The surface this nanobody covers is mostly helix. Small and hydrophobic side chains make up much of it, with charged residues alongside and a short loop offering exposed backbone. It belongs to a DUF86 domain-containing protein from Methanoregulaceae.

The target sequence: MSEKRAYALFLYDMACAVDKILEYTKSLSRQNLLENELVKDAILRNIQVLGDAAKKVPPEFIASHQEIDWKGIAGLRDIITHQYFRVDWNILWTTIQEDLPPLSSTLHSLLERSLADDNGRSV

The starting nanobody: QLQLVESGGGLVQAGGSMRLSCAASGSVSSDIMGWHRQAPGKQRELVAAIVLRVAIYDDSVKGRFTISRDNTKNTVYLQMNSLKVEDTAVYYCARKDTDDDEFRYWGQGTQVTVSS

Computed backbone of the complex, before any changes:
Amino acid sequence: MSEKRAYALFLYDMACAVDKILEYTKSLSRQNLLENELVKDAILRNIQVLGDAAKKVPPEFIASHQEIDWKGIAGLRDIITHQYFRVDWNILWTTIQEDLPPLSSTLHSLLERSLADDNGRSV
Amino acid sequence: QLQLVESGGGLVQAGGSMRLSCAASGSVSSDIMGWHRQAPGKQRELVAAIVLRVAIYDDSVKGRFTISRDNTKNTVYLQMNSLKVEDTAVYYCARKDTDDDEFRYWGQGTQVTVSS
Repeated sequence: MSEKRAYALFLYDMACAVDKILEYTKSLSRQNLLENELVKDAILRNIQVLGDAAKKVPPEFIASHQEIDWKGIAGLRDIITHQYFRVDWNILWTTIQEDLPPLSSTLHSLLERSLADDNGRSV
Repeated sequence: QLQLVESGGGLVQAGGSMRLSCAASGSVSSDIMGWHRQAPGKQRELVAAIVLRVAIYDDSVKGRFTISRDNTKNTVYLQMNSLKVEDTAVYYCARKDTDDDEFRYWGQGTQVTVSS
């Protein structure tokens, strides 16, 4: 089994999930989000995809790329899916605005390096 | 072995405020951390949890309690405002790993007593 294909698929899933959340919220205010149950559900679904993919990234890759908080991302998925609690959407809004854009950039950079290494191209 | 030590409990009047602290013996920055409470004769119940900066709350405390963390001190806090007599309980700090269904690591607890 190709090790590069295994983690690249999970990185791709993570990047797509993050980018969907950013797209769904880019033209909303916080108040618009708080009043929009459909977008909230879509965000929670994509956090689940993000965390599930993070859990599948091989341990060797995780050890080499601690710039991503893999355990924290997996934990976020866990608390939003163990559902007798109320998510604080004010804080989650802040997470979307401040933490997801850098995460998206990092994931895309890792994907680009993975493809360059696999093809033998560096520049 | 991870150890969790709660502090900050005591006696407070209804309507008052109190801040609980939970000092961890090691890094908990990536963990799900929670505050639970157990009132006399009741089951232990989760009050609030935090992972990264995202927090969740039981409905009975939302708007009154705030969970937060300081990763440089390996410490989790519970700020409790507008306290009610029914908030009287032993409060426990706990940690859950992402691959577990349950909180596994518990502090000894700190008593909070709210007088009318």

All structures and binding outcomes here are computed predictions, untested by experiment. Residues are numbered sequentially along each chain, with no antibody scheme.

At the start, the binder's CDR2 loop lies across target Gly72, Gly75, Leu76 and Ile79 and pairs with the backbone of target Arg86 and Asp88. CDR1 meets target Asp69 and Lys71, while CDR3 reaches target Ala74. Each variant is built on the running best, initially this design.

For Asp31Asn with Val54Ala, predicted binding to the target is far lower, and the binder has no reliable placement. In CDR1, Asp31 loses the charge behind its salt bridge to target Lys71. In CDR2, alanine offers less surface than valine to target Leu76 and Thr95. Either loss could be responsible.

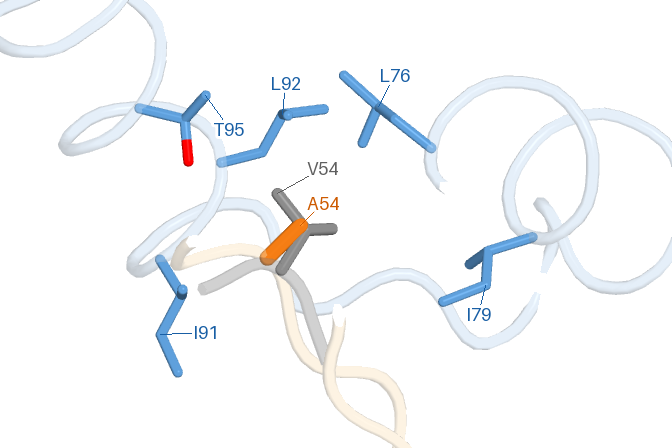
Val54Ala near target Leu76, Ile79 and Thr95, with the old side chain in gray, the new one in orange and target residues in blue. Only one of the repeated predictions is pictured each time, with dashes for its possible hydrogen bonds; the text follows the consensus of the predictions, so the two can differ.

Relative to the running best, Ser30Trp with Lys96His makes the nanobody a far poorer predicted binder, with no settled position. Ser30 in CDR1 normally hydrogen-bonds to target Asp69 and rests against Lys71, while Lys96 in CDR3 only grazes target His82. Crowding by tryptophan is a plausible cause, though the histidine may contribute.

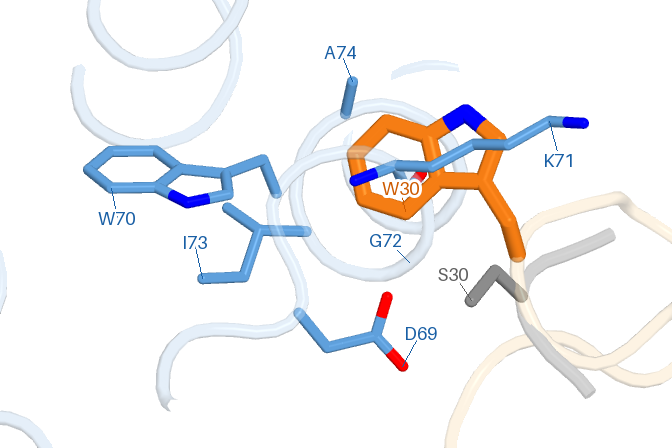
Ser30Trp laid onto the earlier design's pose, near target Asp69, Trp70 and Lys71.

The modelled interface after Ala55Thr is plausibly as stable as before. This CDR2 position gives up its backbone hydrogen bond to target Asp88 and only brushes that area. Elsewhere, binder Asp58 gains a salt bridge to target Arg86, so gains and losses may cancel. The starting design stays.

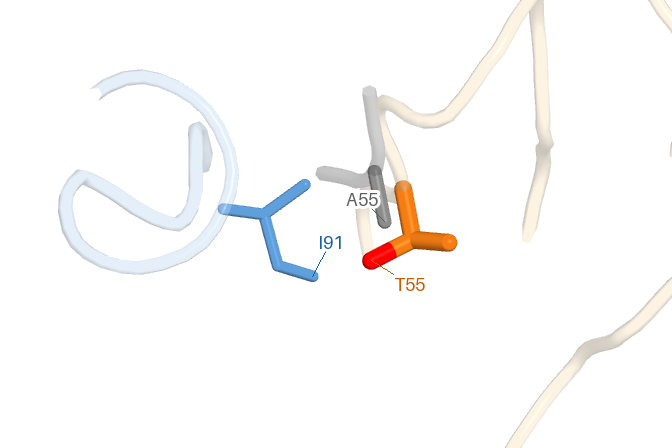
Ala55Thr beside target Ile91.

If Asp31Glu, Ala55Thr and Thr98Val go ahead, the running best is expected to be outperformed, so all three are carried forward. Glu31 keeps the salt bridge to target Lys71, Thr55 this time keeps the backbone bond to target Asp88, and Val98 in CDR3 still rests on target Ala74. A longer acid may reach the lysine more comfortably, and nonpolar valine may suit alanine, but neither is tested alone.

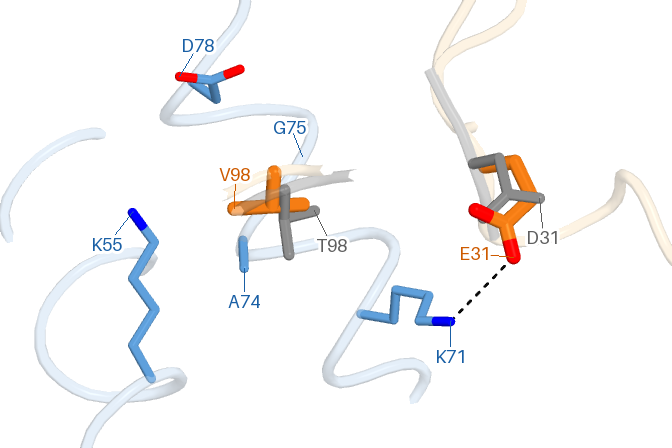
Thr98Val and Asp31Glu with target Lys55, Lys71 and Ala74.

Ile32Gln with Ile56Gln: a much worse binder in prediction, with no dependable fit. In the running best, Ile32 in CDR1 lies against target Gly75 and Asp78, and Ile56 in CDR2 nestles among target Ile79, Gln83, Arg86 and Val87. Polar amides are probably costly to bury in one or both places.

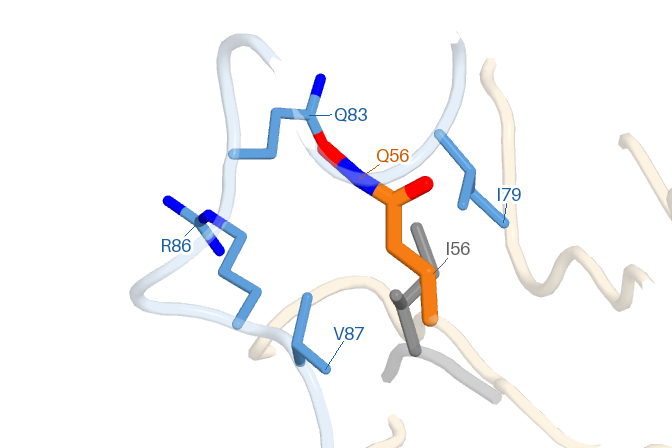
Ile56Gln among target Ile79, Gln83, Arg86 and Val87.

For Glu31Asp, Arg53Met, Thr55Tyr and Ile56Glu together, computed binding is far lower, and the new contacts are uncertain. Methionine cannot reproduce the salt bridges from CDR2's Arg53 to target Glu98 and Asp99. Glutamate brings a charge to the snug site of binder Ile56, and tyrosine adds bulk next door, so there are several suspects.

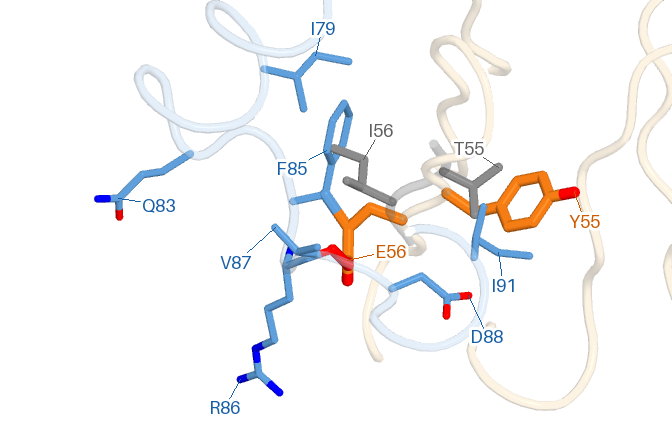
Ile56Glu and Thr55Tyr near target Ile79, Arg86, Asp88 and Ile91.

Relative to the running best, Val28Ile with Asp97Glu makes the nanobody a better predicted binder, and both mutations are kept. Position 28 in CDR1 has no lasting contact with the target in either form, and position 97 in CDR3 only skims target Asp78 before and after. The contacts do not explain this gain.

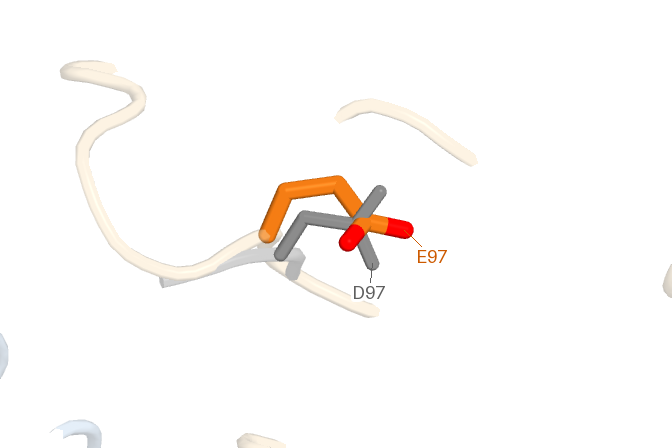
Asp97Glu, with no target residue close enough to be drawn.

The modelled interface after Ile32Met, Leu52Val and Asp99Gly is plausibly far less stable, and no convincing arrangement emerges. Binder Ile32 normally covers target Gly75 and Ile79, and Leu52 spans target Asp69, Gly72, Ile73 and Leu76. The binder's own Asp99, in CDR3, forms a salt bridge with target Lys55. Valine's shorter reach, glycine's missing charge or methionine's different shape could each matter.

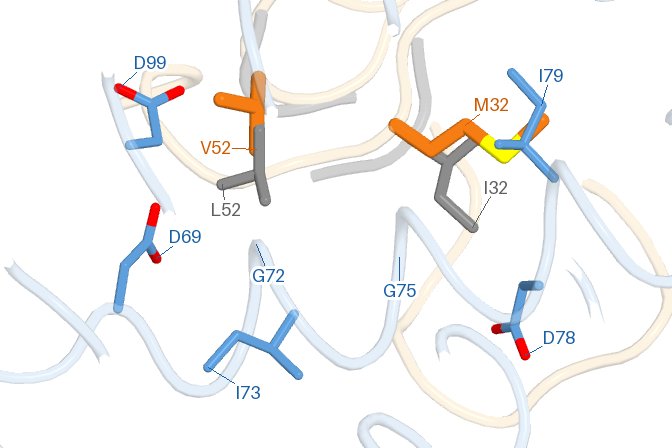
Leu52Val and Ile32Met with target Gly72, Ile73, Gly75 and Ile79.

If Arg53Leu and Thr55His go ahead, the running best is predicted to remain the better binder. His55 keeps the backbone bond to target Asp88 and adds contact with Ile91. Leu53, however, loses arginine's salt bridge to target Asp99 and makes only glancing contacts, which seems the likelier source of the drop.

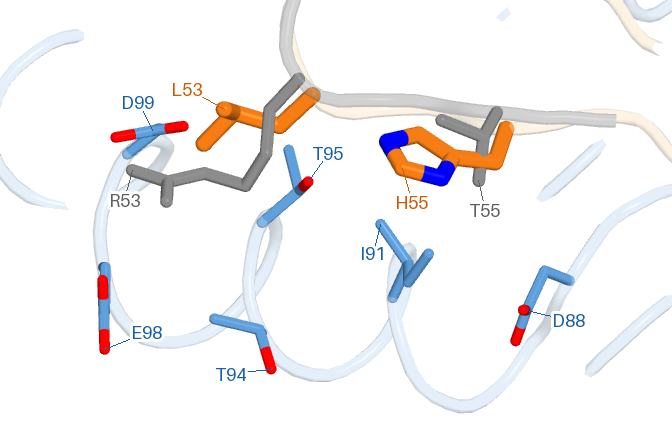
Arg53Leu and Thr55His near target Asp88, Ile91 and Asp99.

Arg53Lys: essentially no change in predicted binding, so arginine stays. Lysine gives up packing against target Ile91 and Thr94, but it lies against target Asp99 and preserves the salt bridge. This suggests that the positive charge matters more than arginine's particular shape.

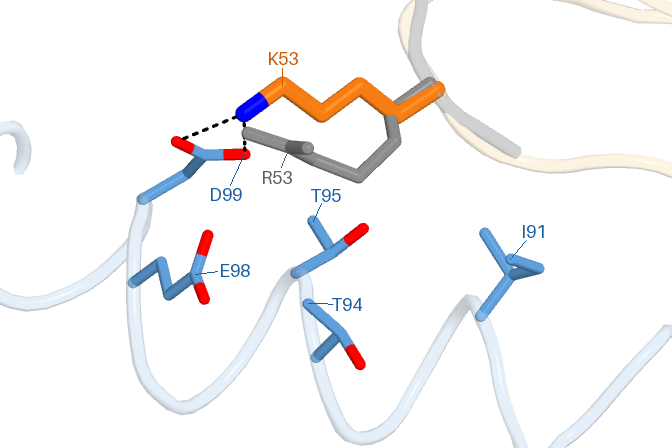
Arg53Lys with target Ile91, Thr94 and Asp99.

For Arg53Asn, predicted binding is lower. Asparagine still reaches target Asp99, but a neutral hydrogen bond replaces the salt bridge, and the packing against target Ile91 and Thr94 disappears. Polarity alone appears to be a weak substitute for charge on this acidic patch.

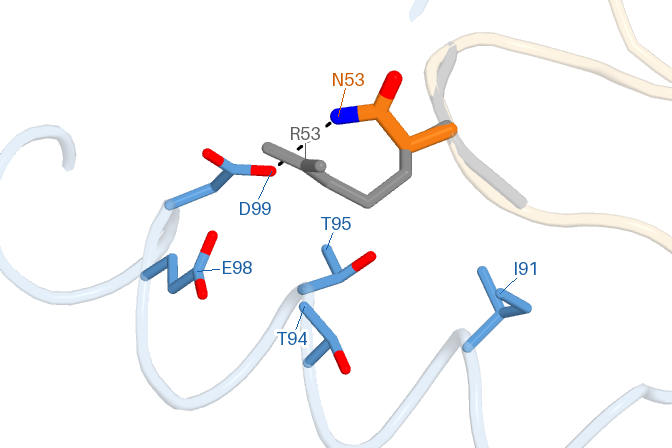
Arg53Asn near target Thr94, Glu98 and Asp99.

Relative to the running best, Ile56Ser, Asp58Gln, Val98Trp and Asp101Ser make a far poorer predicted binder that cannot be placed with confidence. Serine is too small to match Ile56 against target Gln83, Arg86 and Val87, and Gln58 lacks the charge that pairs with target Arg86. Tryptophan adds bulk beside target Ala74, while binder Asp101 has only a faint contact with target His82 to lose. The effects cannot be separated here.

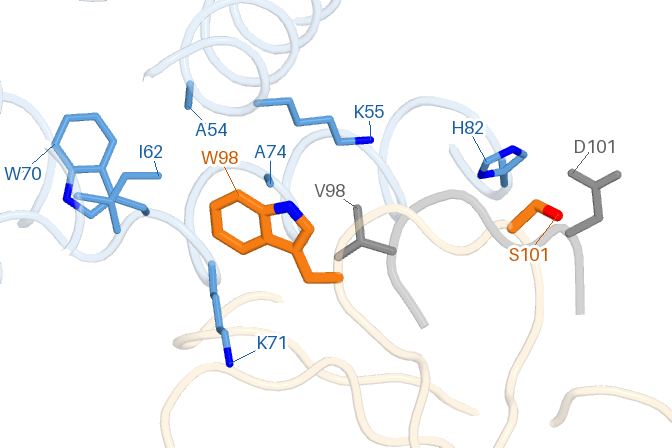
Val98Trp and Asp101Ser with target Lys55, Ala74 and His82.

The modelled interface after Glu31Asp, Thr55Val and Asp101Glu is plausibly less stable. Asp31 still pairs with target Lys71, Val55 keeps the backbone bond to target Asp88 and adds packing, and Glu101 drifts from target His82. Binder Arg95 now sits near target Lys71, so repulsion between positive charges may contribute, but the contacts give no firm explanation.

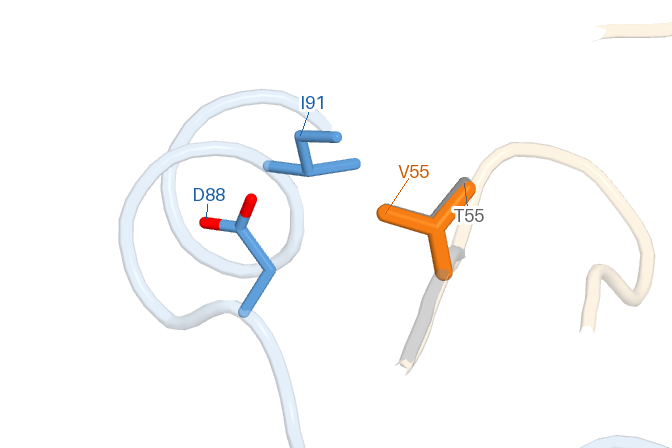
Thr55Val beside target Asp88 and Ile91.

If Val98Trp goes ahead alone, the running best is expected to be the better binder by far. Valine sits against target Ala74, whereas the tryptophan version finds no trustworthy fit. The large ring probably has too little room against the helix, and it could by itself account for the earlier drop in the variant containing it.

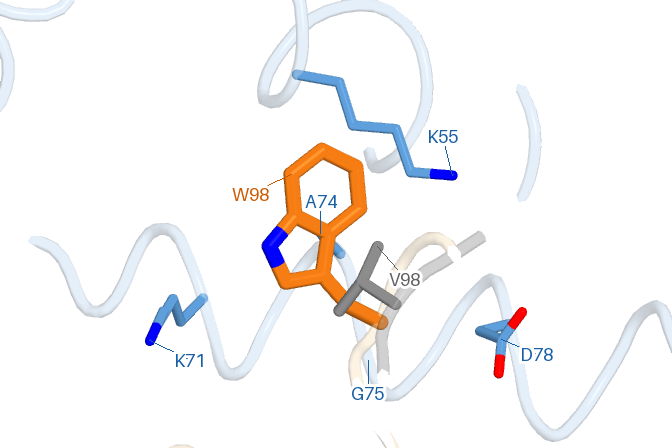
Val98Trp near target Lys71, Ala74 and Asp78.

Arg53Thr: a much worse predicted binder. Threonine hydrogen-bonds to target Thr95 but loses the salt bridge to target Asp99 and the packing against Ile91 and Thr94. Unlike asparagine, it makes no bond to the acid at all, which may help explain the steeper fall.

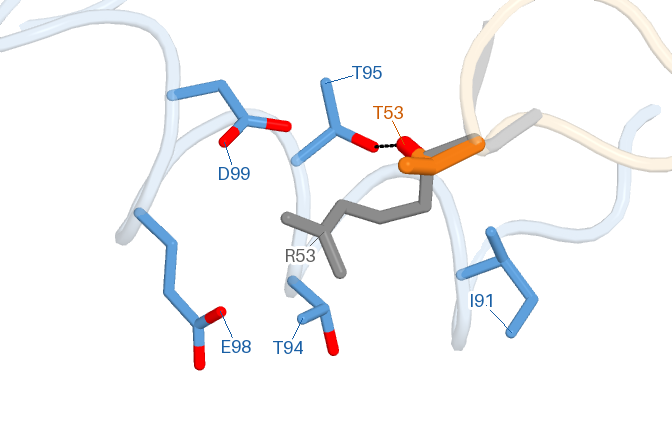
Arg53Thr with target Ile91, Thr95 and Asp99.

For Phe103Trp, computed binding is higher, and the mutation joins the running best. Neither ring at this CDR3 position keeps contact with the target. Nearby, binder Asp99 gains packing against target Lys55, while binder Lys96 loses a salt bridge to target Asp78. An indirect effect on the loop's shape is possible, though the contacts leave the cause open.

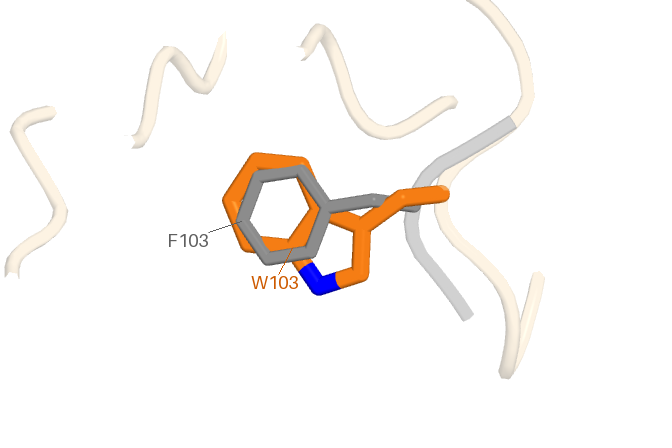
Phe103Trp, with no target residue near enough to be drawn.

Relative to the running best, Arg53Lys with Asp101Glu makes a roughly equivalent predicted binder, and the pair is not adopted. Lysine again preserves the salt bridge to target Asp99, while Glu101 in CDR3 loses only a faint touch on target His82. Both swaps conserve charge, which probably explains why they are tolerated.

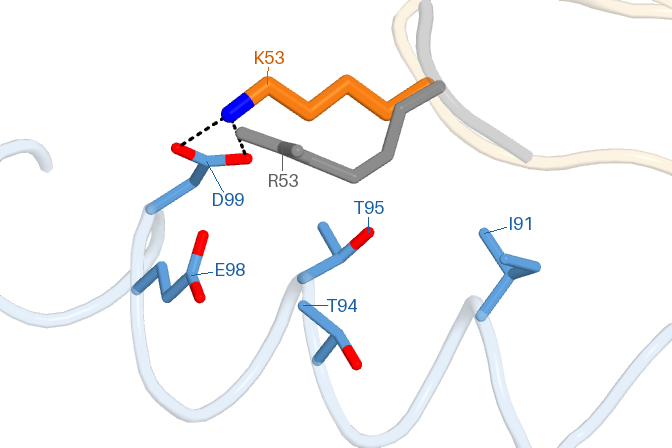
Arg53Lys near target Thr94, Glu98 and Asp99.

The modelled interface after Ser30Arg, Glu31Arg, Leu52Phe and Lys96Tyr is plausibly far less stable, with no clear docking position. Arginines replace the binder's partners for target Asp69 and Lys71 and may repel that lysine. Phenylalanine may overfill leucine's place against target Gly72 and Ile73. Binder Lys96 has only light contact with target Asp78 and His82 beforehand, but no single mutation can be blamed or cleared.

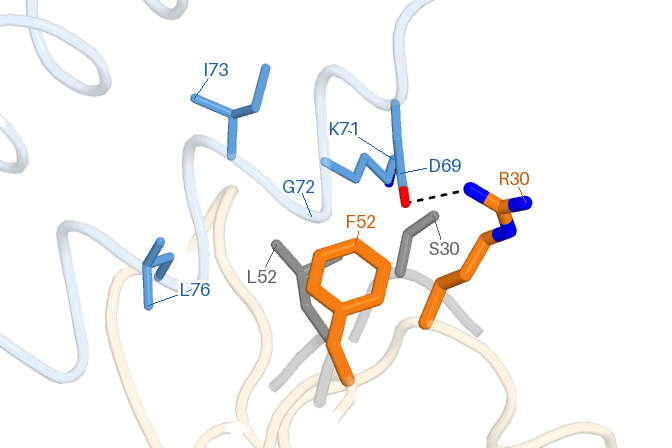
Leu52Phe and Ser30Arg with target Asp69, Lys71, Gly72 and Leu76.

If Ala49Gly, Arg53Lys, Tyr57Ile and Asp101Glu go ahead, the running best is predicted to be outperformed, and all four are kept. In CDR2, Gly49 sheds a marginal contact with target Ile79, Lys53 pairs with target Asp99, and Ile57 retains the backbone bond to target Arg86. Glu101 still grazes target His82. Since Arg53Lys and Asp101Glu make little difference as a pair, the gain probably involves Ala49Gly, Tyr57Ile or both. The loop may settle more closely, as binder Val54 and Thr55 gain contact with target Thr95 and Ile91, respectively.

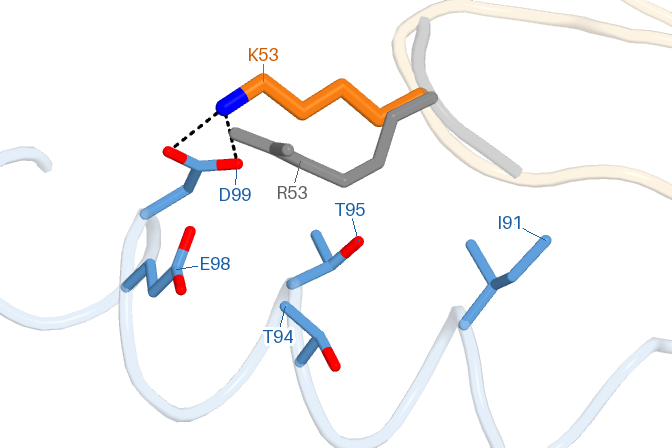
Arg53Lys with target Ile91, Thr95 and Asp99.

That variant is the overall best, with a confidently modelled interface and far better predicted binding than the start. It carries Val28Ile, Asp31Glu, Ala49Gly, Arg53Lys, Ala55Thr, Tyr57Ile, Asp97Glu, Thr98Val, Asp101Glu and Phe103Trp.

Its sequence: QLQLVESGGGLVQAGGSMRLSCAASGSISSEIMGWHRQAPGKQRELVAGIVLKVTIIDDSVKGRFTISRDNTKNTVYLQMNSLKVEDTAVYYCARKEVDDEEWRYWGQGTQVTVSS

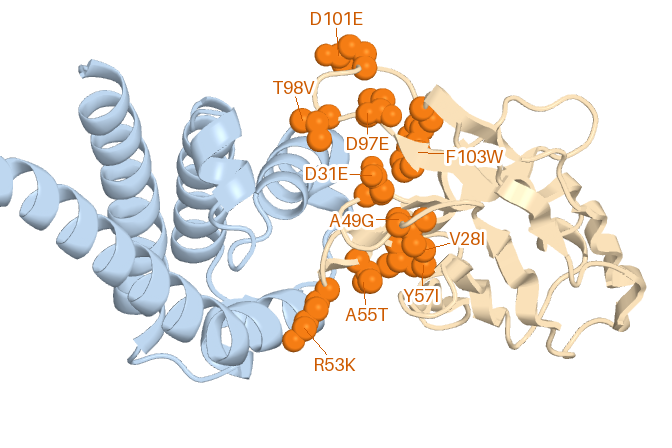
The whole final complex, with the target in pale blue, the binder in pale orange and side chains that differ from the start as orange spheres.

Against this target, the predictions favor an aliphatic core. Binder Ile32, Val51, Leu52 and Val54 cover the helix around target Gly72, Gly75, Leu76 and Ile79, and binder Ile56 extends the cover toward target Val87. Binder positions 55 and 57 bond to target Asp88 and Arg86 through the backbone, and each accepts more than one side chain.

Around that core, they favor complementary charges, most clearly arginine or lysine at binder position 53, facing target Asp99. In the best model, binder acids at 31, 58 and 99 meet target Lys71, Arg86 and Lys55, respectively, and binder Lys96 meets target Asp78. A small polar residue at binder position 30, a compact one at 98 and tryptophan at 103, away from direct contact, complete the picture.

The clearest things to avoid are a neutral residue at binder position 53 and tryptophan at 98. On the less certain evidence of combined mutations, the predictions also disfavor polar replacements for the core isoleucines, bulky residues at binder positions 30 and 52, and added positive charge facing target Lys71.